Side-chain changes in a nanobody designed against UPF0235 protein A2Y55_01805

The target was UPF0235 protein A2Y55_01805 from Actinomycetota.

Target sequence: MKRPRTSLRLRVVPGAKRSGIVGRYGDAWKIRVVAAPEAGRANEAVLDVLAQTLDLPRRSLELTAGKASRDKVVALEGMTGEVADTMLAAAAESDR

Starting nanobody (numbered sequentially, not by an antibody scheme): QVQLVESGGGLVQAGGSLRLSCAASGRDLRIRMMGWFRQAQGKEREFVATIRVKSGKAYYTNSVKGRFTISRDDATNTVYLQMNSLKPEDTAIYYCAAIVVDPDPPGSGPPTVYYWGQGTQVTVSS

A model of the two together, with the target as the first chain:
Amino acid sequence: MKRPRTSLRLRVVPGAKRSGIVGRYGDAWKIRVVAAPEAGRANEAVLDVLAQTLDLPRRSLELTAGKASRDKVVALEGMTGEVADTMLAAAAESDR
Amino acid sequence: QVQLVESGGGLVQAGGSLRLSCAASGRDLRIRMMGWFRQAQGKEREFVATIRVKSGKAYYTNSVKGRFTISRDDATNTVYLQMNSLKPEDTAIYYCAAIVVDPDPPGSGPPTVYYWGQGTQVTVSS
């Protein structure tokens, strides 16, 4: 397990006042972003929020599904799903 | 490359305590996080605890919260896992892990690498 990969399911809320991790949303993480919903801007903002929250280089993240949908899937390279979920839960708690 | 050396495993009765240590060494250490995973016989390796090197913020899997404490000595690049109130279900090989990030890797190579220690056996008898 030298290079763990995991997939995160997301529900994205664009056009928010502040970006951040909102919390669990079914099997997904609800994420709000400042960027407007159109022209793919939300996609880049989501990846930036995740990279910052998980302390990963942007290159470790790839949007693998949902480019035109609020329901997205992002692949993470270099972090297990358990670690990512734990860090995202902590970020959601702090954002309140 | 990063080398990780674990110590502190052993046999202990339920309710007892152990302290695991993991020293990281190597050239050009870019360690972002250090932590512990464990693998019980016949099971997949699972996350136990991790600590961010820069901030010292710690994260725990639910089954160990309140019983295990991770800490780090920055001067020696050593991470510790204090395990209290041990249960037979904590029996496993405990692995130290370090997440190393190269922010500018040559080419398109992956920017994140996990390094693993050799593992130390923890056995909790009832």

All structures and binding effects described here were predicted by computation, not measured.

1. The first candidate combined S108F, P110E and Y114F in the binder's CDR3. Ser108 had no steady target contact, Pro110 lay against target Arg3, and Tyr114 rested on target Pro4, Gly78 and Met79. In predicted binding, these changes made the nanobody far inferior to the starting design. No reliable pose emerged, and the loss could not be assigned to any one change.

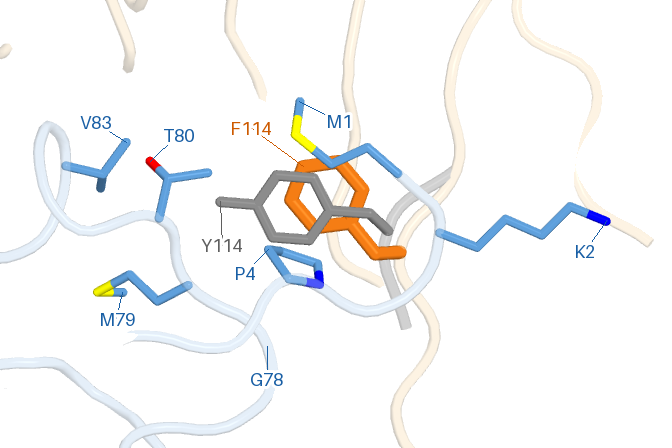
Y114F laid onto the earlier pose near target Pro4, Gly78 and Met79, with the old side chain gray, the new one orange and target residues blue. In every panel, a dashed line is a polar contact in that particular model; the description keeps to bonds found in a majority of the models.

2. P110H alone replaced the CDR3 proline beside target Arg3. The change seemed to hurt predicted binding severely. The complex could not be modelled with confidence, so no contacts explained the result, although proline's rigid ring may have helped shape this version of the loop.

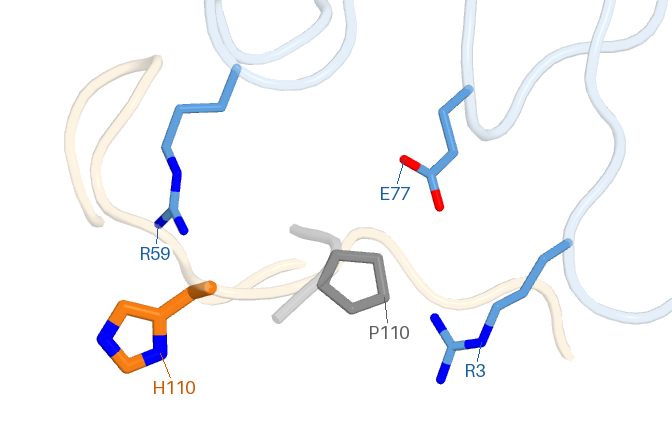
P110H laid onto the earlier pose, with target Arg3, Arg59 and Glu77.

3. V113E altered a CDR3 valine that only grazed target Arg3. Against the target, the variant was predicted to perform better than the starting design, and it became the running best. Glu113 lay along that arginine and formed a salt bridge with it, so complementary charge probably accounted for the gain. Binder Asp102 also acquired a backbone hydrogen bond to target Arg59, and binder Tyr114 reached target Lys2.

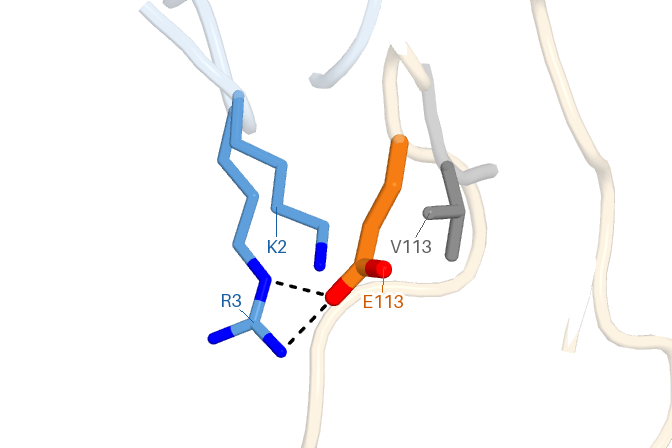
V113E with target Lys2 and Arg3.

4. P110I put isoleucine in place of the CDR3 proline touching target Arg3. In its presence, modelled binding appeared diminished. Ile110 kept that contact, and framework Phe37 gained one with target Val83. However, binder Asp102 lost its bond to target Arg59, and binder Thr112 lost contacts with target Pro57 and Glu77, suggesting a cost elsewhere in the loop.

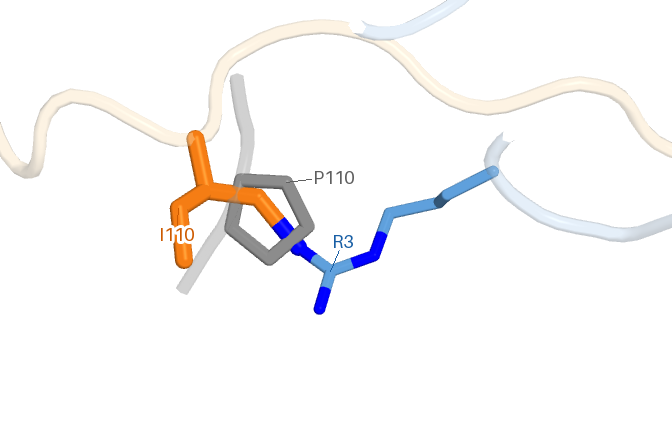
P110I with target Arg3.

5. Y59K, I99M and P110N came together. CDR2 Tyr59 had rested on the target helix at Thr86, Met87 and Ala90; in CDR3, Ile99 had brushed target Gly78 and Met79, and Pro110 had met target Arg3. Introduced into the running best, the changes produced a large loss in predicted binding. No dependable pose remained to show which was responsible.

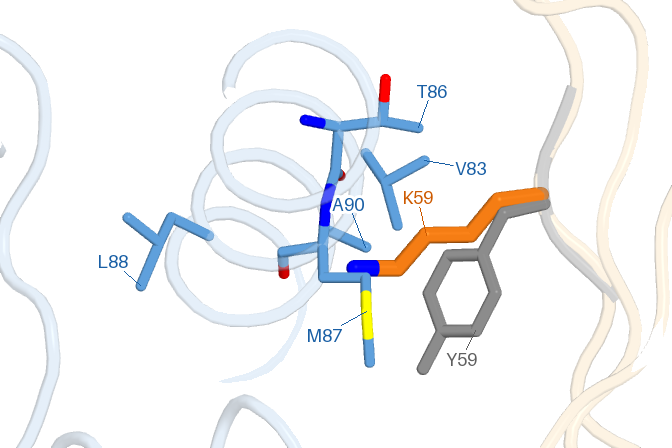
Y59K laid onto the earlier pose near target Thr86, Met87 and Ala90.

6. I99V shortened the CDR3 residue lightly touching target Gly78 and Met79. In computed binding, it made the nanobody far inferior to the running best, with no trustworthy pose. Such faint contacts did not explain so large an effect; the missing methyl group may have supported the binder's own loop.

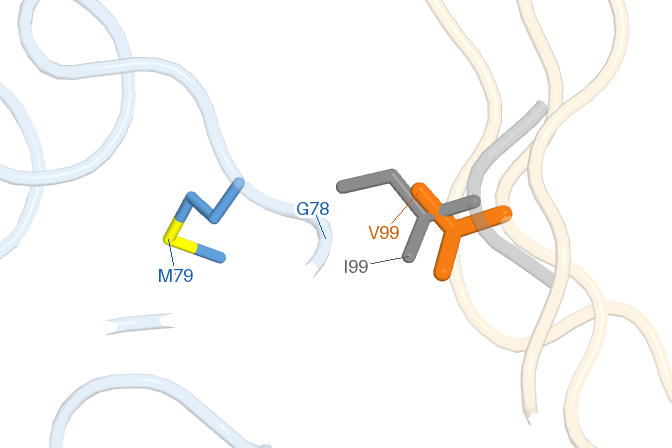
I99V laid onto the earlier pose, with target Gly78 and Met79.

7. Y59W enlarged the CDR2 ring lying on target Thr86, Met87 and Ala90. The change seemed to hurt predicted binding greatly, and the binder could not be placed reliably. Tryptophan's fused rings were perhaps too bulky for the space against the helix.

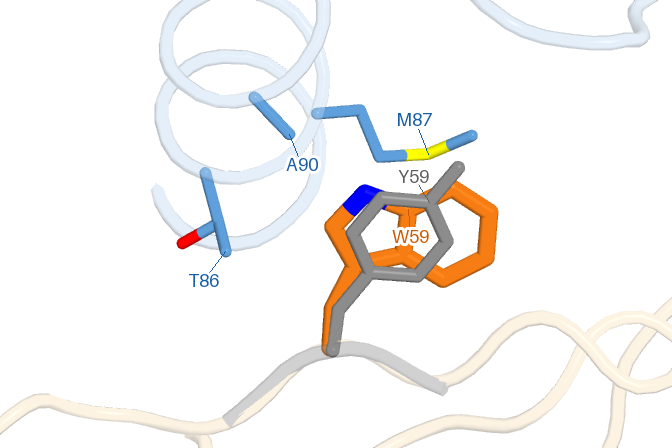
Y59W laid onto the earlier pose, with target Thr86, Met87 and Ala90.

8. Y59F removed only the hydroxyl from the same helix-facing tyrosine. The variant was predicted to perform worse against the target than the running best. Phe59 retained the helix contacts and binder Pro111 gained target Pro57, but binder Asp102 and Tyr114 lost target Arg59 and Lys2, respectively. Both ring size and the hydroxyl apparently mattered, though no contact revealed the hydroxyl's role.

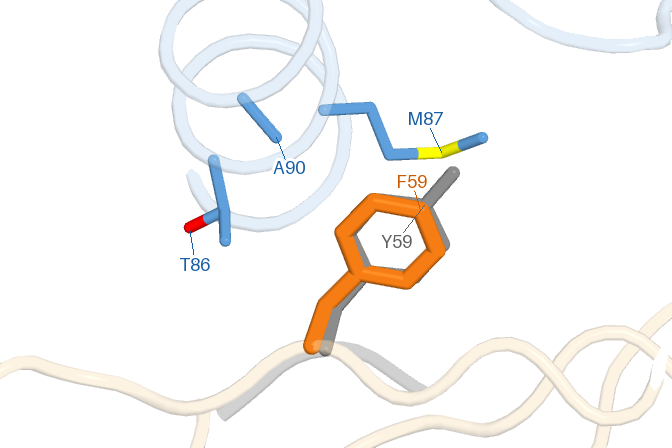
Y59F with target Thr86, Met87 and Ala90.

9. V101D, P110I and P111V altered CDR3, where Val101 had touched target Pro57, Pro110 target Arg3, and Pro111 target Arg59 and Ser60. With these changes, modelled binding appeared enhanced, and all three were carried forward. Ile110 now lay on target Pro57, which Asp101 only skimmed, while Val111 brushed target Arg3. Binder Arg32 also reached target Pro57, and binder Ser108 took over Asp102's backbone bond to target Arg59. Since P110I alone had been unfavorable, its companions probably allowed a different loop arrangement.

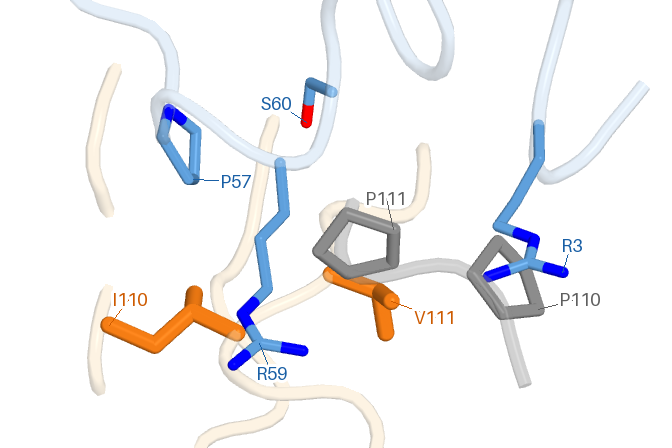
P111V and P110I with target Arg3, Pro57, Arg59 and Ser60.

10. K54R in CDR2 accompanied S108G and T112I in CDR3. Lys54 had no steady partner, Ser108 made the backbone bond to target Arg59, and Thr112 touched target Pro57. Introduced into the running best, the set produced a large predicted loss of binding and no credible pose. Glycine's flexibility or isoleucine's bulk could have disturbed the loop, but neither was tested alone.

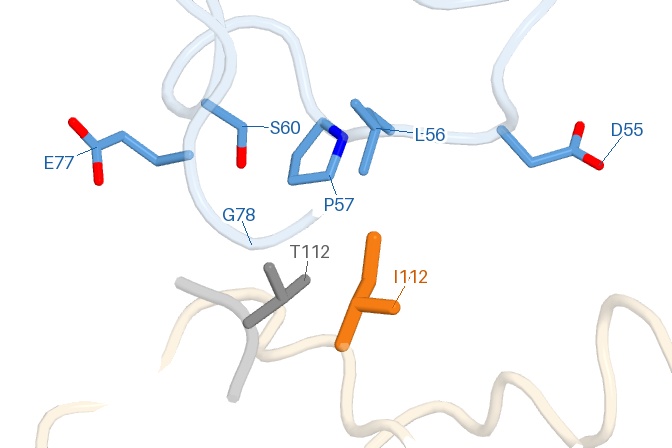
T112I near target Pro57, Ser60, Glu77 and Gly78.

11. R52L replaced a CDR2 arginine that hydrogen-bonded to the backbone of target Thr53. In predicted binding, it made the nanobody superior to the running best, and it was kept. Leu52 settled against target Asp55 and Met87. A compact nonpolar side chain beside the methionine was plausibly worth more than the hydrogen bond.

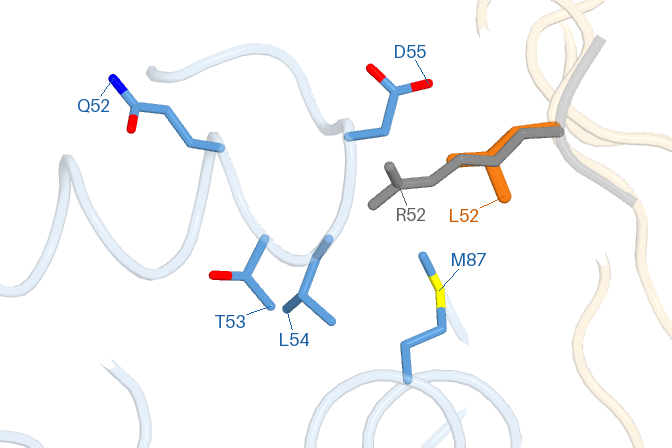
R52L near target Thr53, Asp55 and Met87.

12. D101S changed the CDR3 aspartate skimming target Pro57. The change seemed to hurt computed binding. Ser101 touched that proline just as lightly, and binder Glu113 and Tyr115 gained contact with target Lys2, so the contacts did not explain the loss.

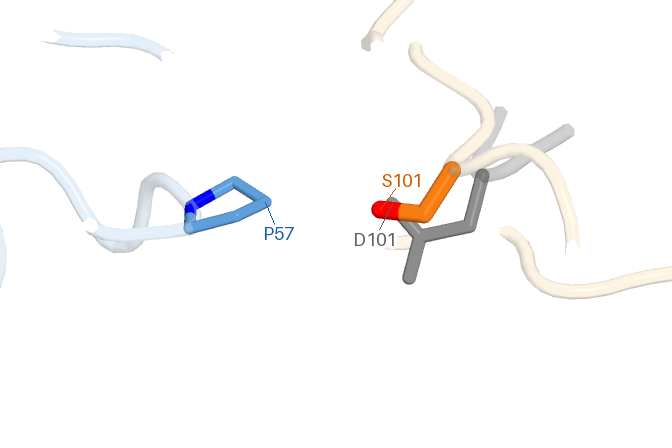
D101S with target Pro57.

13. K54R and S55D in CDR2 joined D102V in CDR3, all at positions lacking steady target contacts. The variant was predicted to perform better against the target than the running best, and replaced it. Arg54 formed a salt bridge with target Asp55, the binder's own Asp55 found no partner, and Val102 grazed target Arg3. Elsewhere, binder Asp104 and Thr112 gained hydrogen bonds to target Arg59 and Gly78, respectively. The salt bridge was a plausible contributor, although its effect was not isolated.

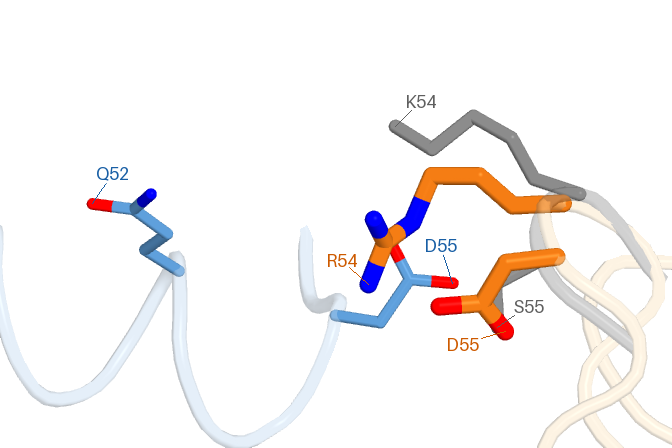
K54R and S55D with target Gln52 and Asp55.

14. T112V and Y115N were paired in CDR3. Thr112 had touched target Pro57 and hydrogen-bonded to the target backbone at Glu77 and Gly78, while Tyr115 scarcely reached target Lys2. In their presence, predicted binding appeared enhanced, and both changes were retained. Val112 rested on target Pro57 and Gly78; Asn115 made no steady contact. Binder Arg54 gained a hydrogen bond to target Gln52's backbone and binder Ile99 settled on target Met79, although Leu52 left target Asp55. These gains may have outweighed the lost threonine bonds.

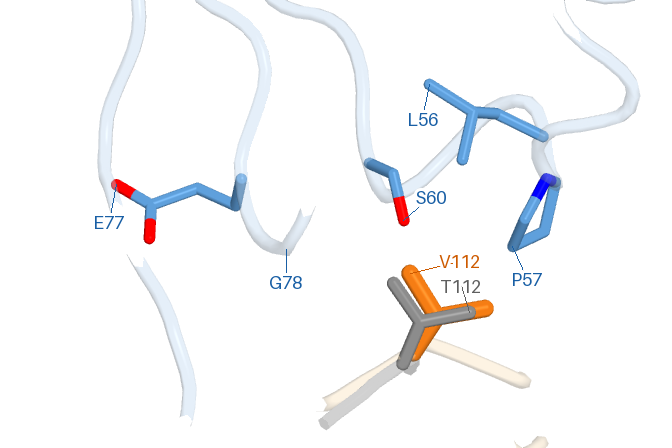
T112V near target Pro57, Glu77 and Gly78.

15. E113Q neutralized the CDR3 glutamate that touched target Lys2 and formed a salt bridge with target Arg3. Introduced into the running best, it produced essentially no net change in predicted binding and was not adopted. Gln113 kept both contacts without the bridge, and binder Asp104 gained packing against target Arg59. The earlier benefit of V113E may therefore have owed as much to side-chain reach as to charge.

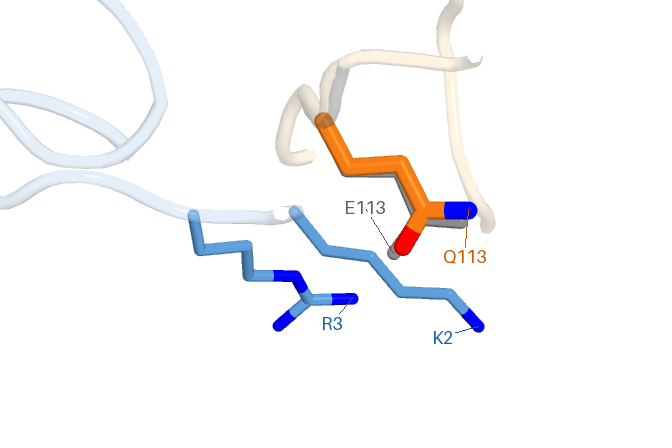
E113Q with target Lys2 and Arg3.

16. G109E and I110Y altered CDR3 neighbors, the glycine grazing target Arg59 and the isoleucine lying on target Pro57. In expected binding, they left the nanobody on par with the running best, which stayed in place. Glu109 leaned on target Arg59, but Tyr110 only brushed both target residues, and binder Pro106 lost its backbone bond to that arginine. Gains and losses presumably cancelled.

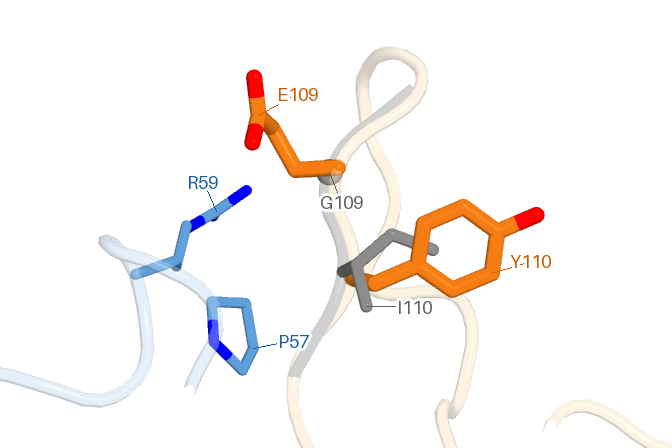
I110Y and G109E with target Pro57 and Arg59.

17. R54Y and Y114I came next. CDR2 Arg54 had engaged target Gln52 and Asp55, while CDR3 Tyr114 shared a backbone hydrogen bond with target Lys2 and lay against target Lys2, Pro4, Gly78, Met79 and Thr80. The pair seemed to hurt predicted binding severely. The binder adopted a different pose, with Tyr54 lacking steady contact and Ile114 on target Val83. Removing two well-connected side chains together probably undermined the original arrangement.

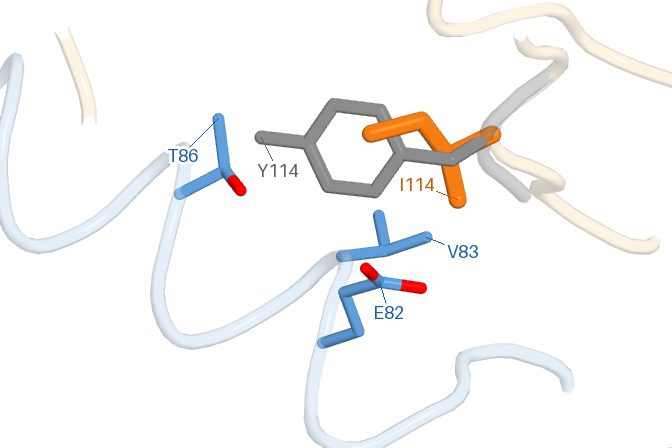
Y114I with target Glu82, Val83 and Thr86, the old binder laid onto the new pose.

18. P106I, V111L and V112A were combined in CDR3. Pro106 had made a backbone bond to target Arg59, Val111 had skimmed target Arg3, Pro57, Arg59 and Ser60, and Val112 had rested on target Pro57 and Gly78. The variant was predicted to perform on par with the running best and was not kept. Ile106 lost contact, as did binder Asp104's backbone with target Arg59, but Leu111 lay against that arginine. Ala112 kept target Pro57 and made a backbone bond to target Ser60, suggesting a roughly even exchange.

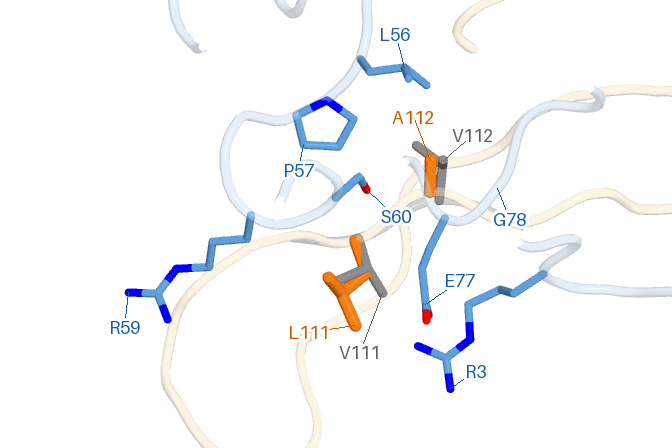
V112A and V111L near target Pro57, Arg59, Ser60 and Gly78.

19. V111P, E113M and Y114F also altered CDR3. Val111 had made only light contacts, Glu113 had engaged target Lys2 and Arg3, and Tyr114 had spanned the target's N-terminal segment and its Gly78–Thr80 loop. With these changes, modelled binding appeared diminished. Pro111 met target Pro57 and Arg59, but Met113 had no steady partner and Phe114 kept only target Pro4. Binder Asp104 and Pro106 also lost their bonds to target Arg59. These losses probably outweighed new packing elsewhere, though no single change could be blamed.

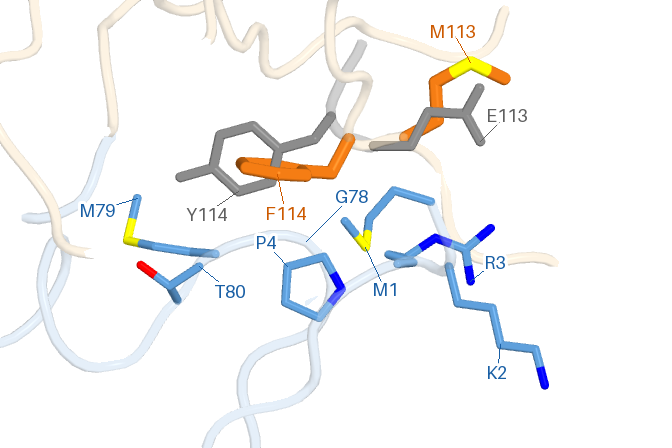
Y114F and E113M near target Lys2, Arg3, Pro4, Gly78 and Met79.

Candidate 14 was the overall best, carrying R52L, K54R, S55D, V101D, D102V, P110I, P111V, T112V, V113E and Y115N. It was predicted to bind far better than the starting design, with a confidently modelled interface.

Final sequence: QVQLVESGGGLVQAGGSLRLSCAASGRDLRIRMMGWFRQAQGKEREFVATILVRDGKAYYTNSVKGRFTISRDDATNTVYLQMNSLKPEDTAIYYCAAIVDVPDPPGSGIVVEYNWGQGTQVTVSS

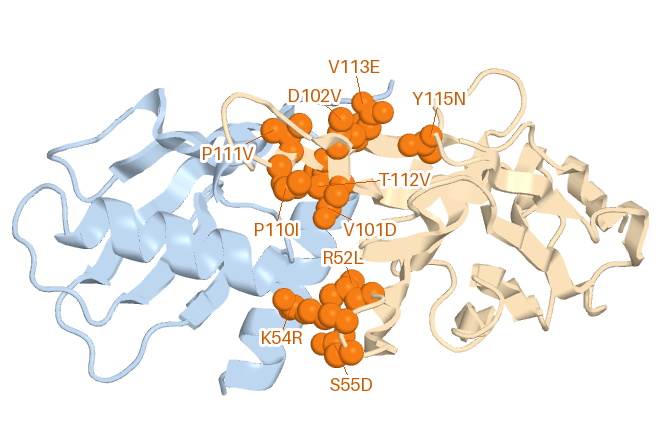
The whole final complex, with the target pale blue, the binder pale orange and side chains that differ from the start as orange spheres.

The predictions favored aromatic and nonpolar side chains against the target surface from Met79 to Ala90, supplied by binder Met33, Phe37, Phe47, Leu52, Tyr59 and Ile99. Around that patch they favored complementary charges: binder Arg32 and Arg54 at target Asp55, and binder Asp104 at target Arg59. Binder position 113 suited a long polar side chain, glutamate or glutamine, beside target Lys2 and Arg3, while Tyr114 linked that segment to the target's Gly78–Thr80 loop. Binder Ile110 and Val112 covered target Pro57, although tyrosine and alanine, respectively, were tolerated in combinations.

The predictions argued against enlarging binder Tyr59 or removing its hydroxyl, shortening Ile99, and exchanging Asp101 for serine. Every candidate lacking Tyr114 also fared worse, though each carried other changes. Replacing binder Pro110 was favorable only alongside V101D and P111V, suggesting that changes in this loop were best judged together.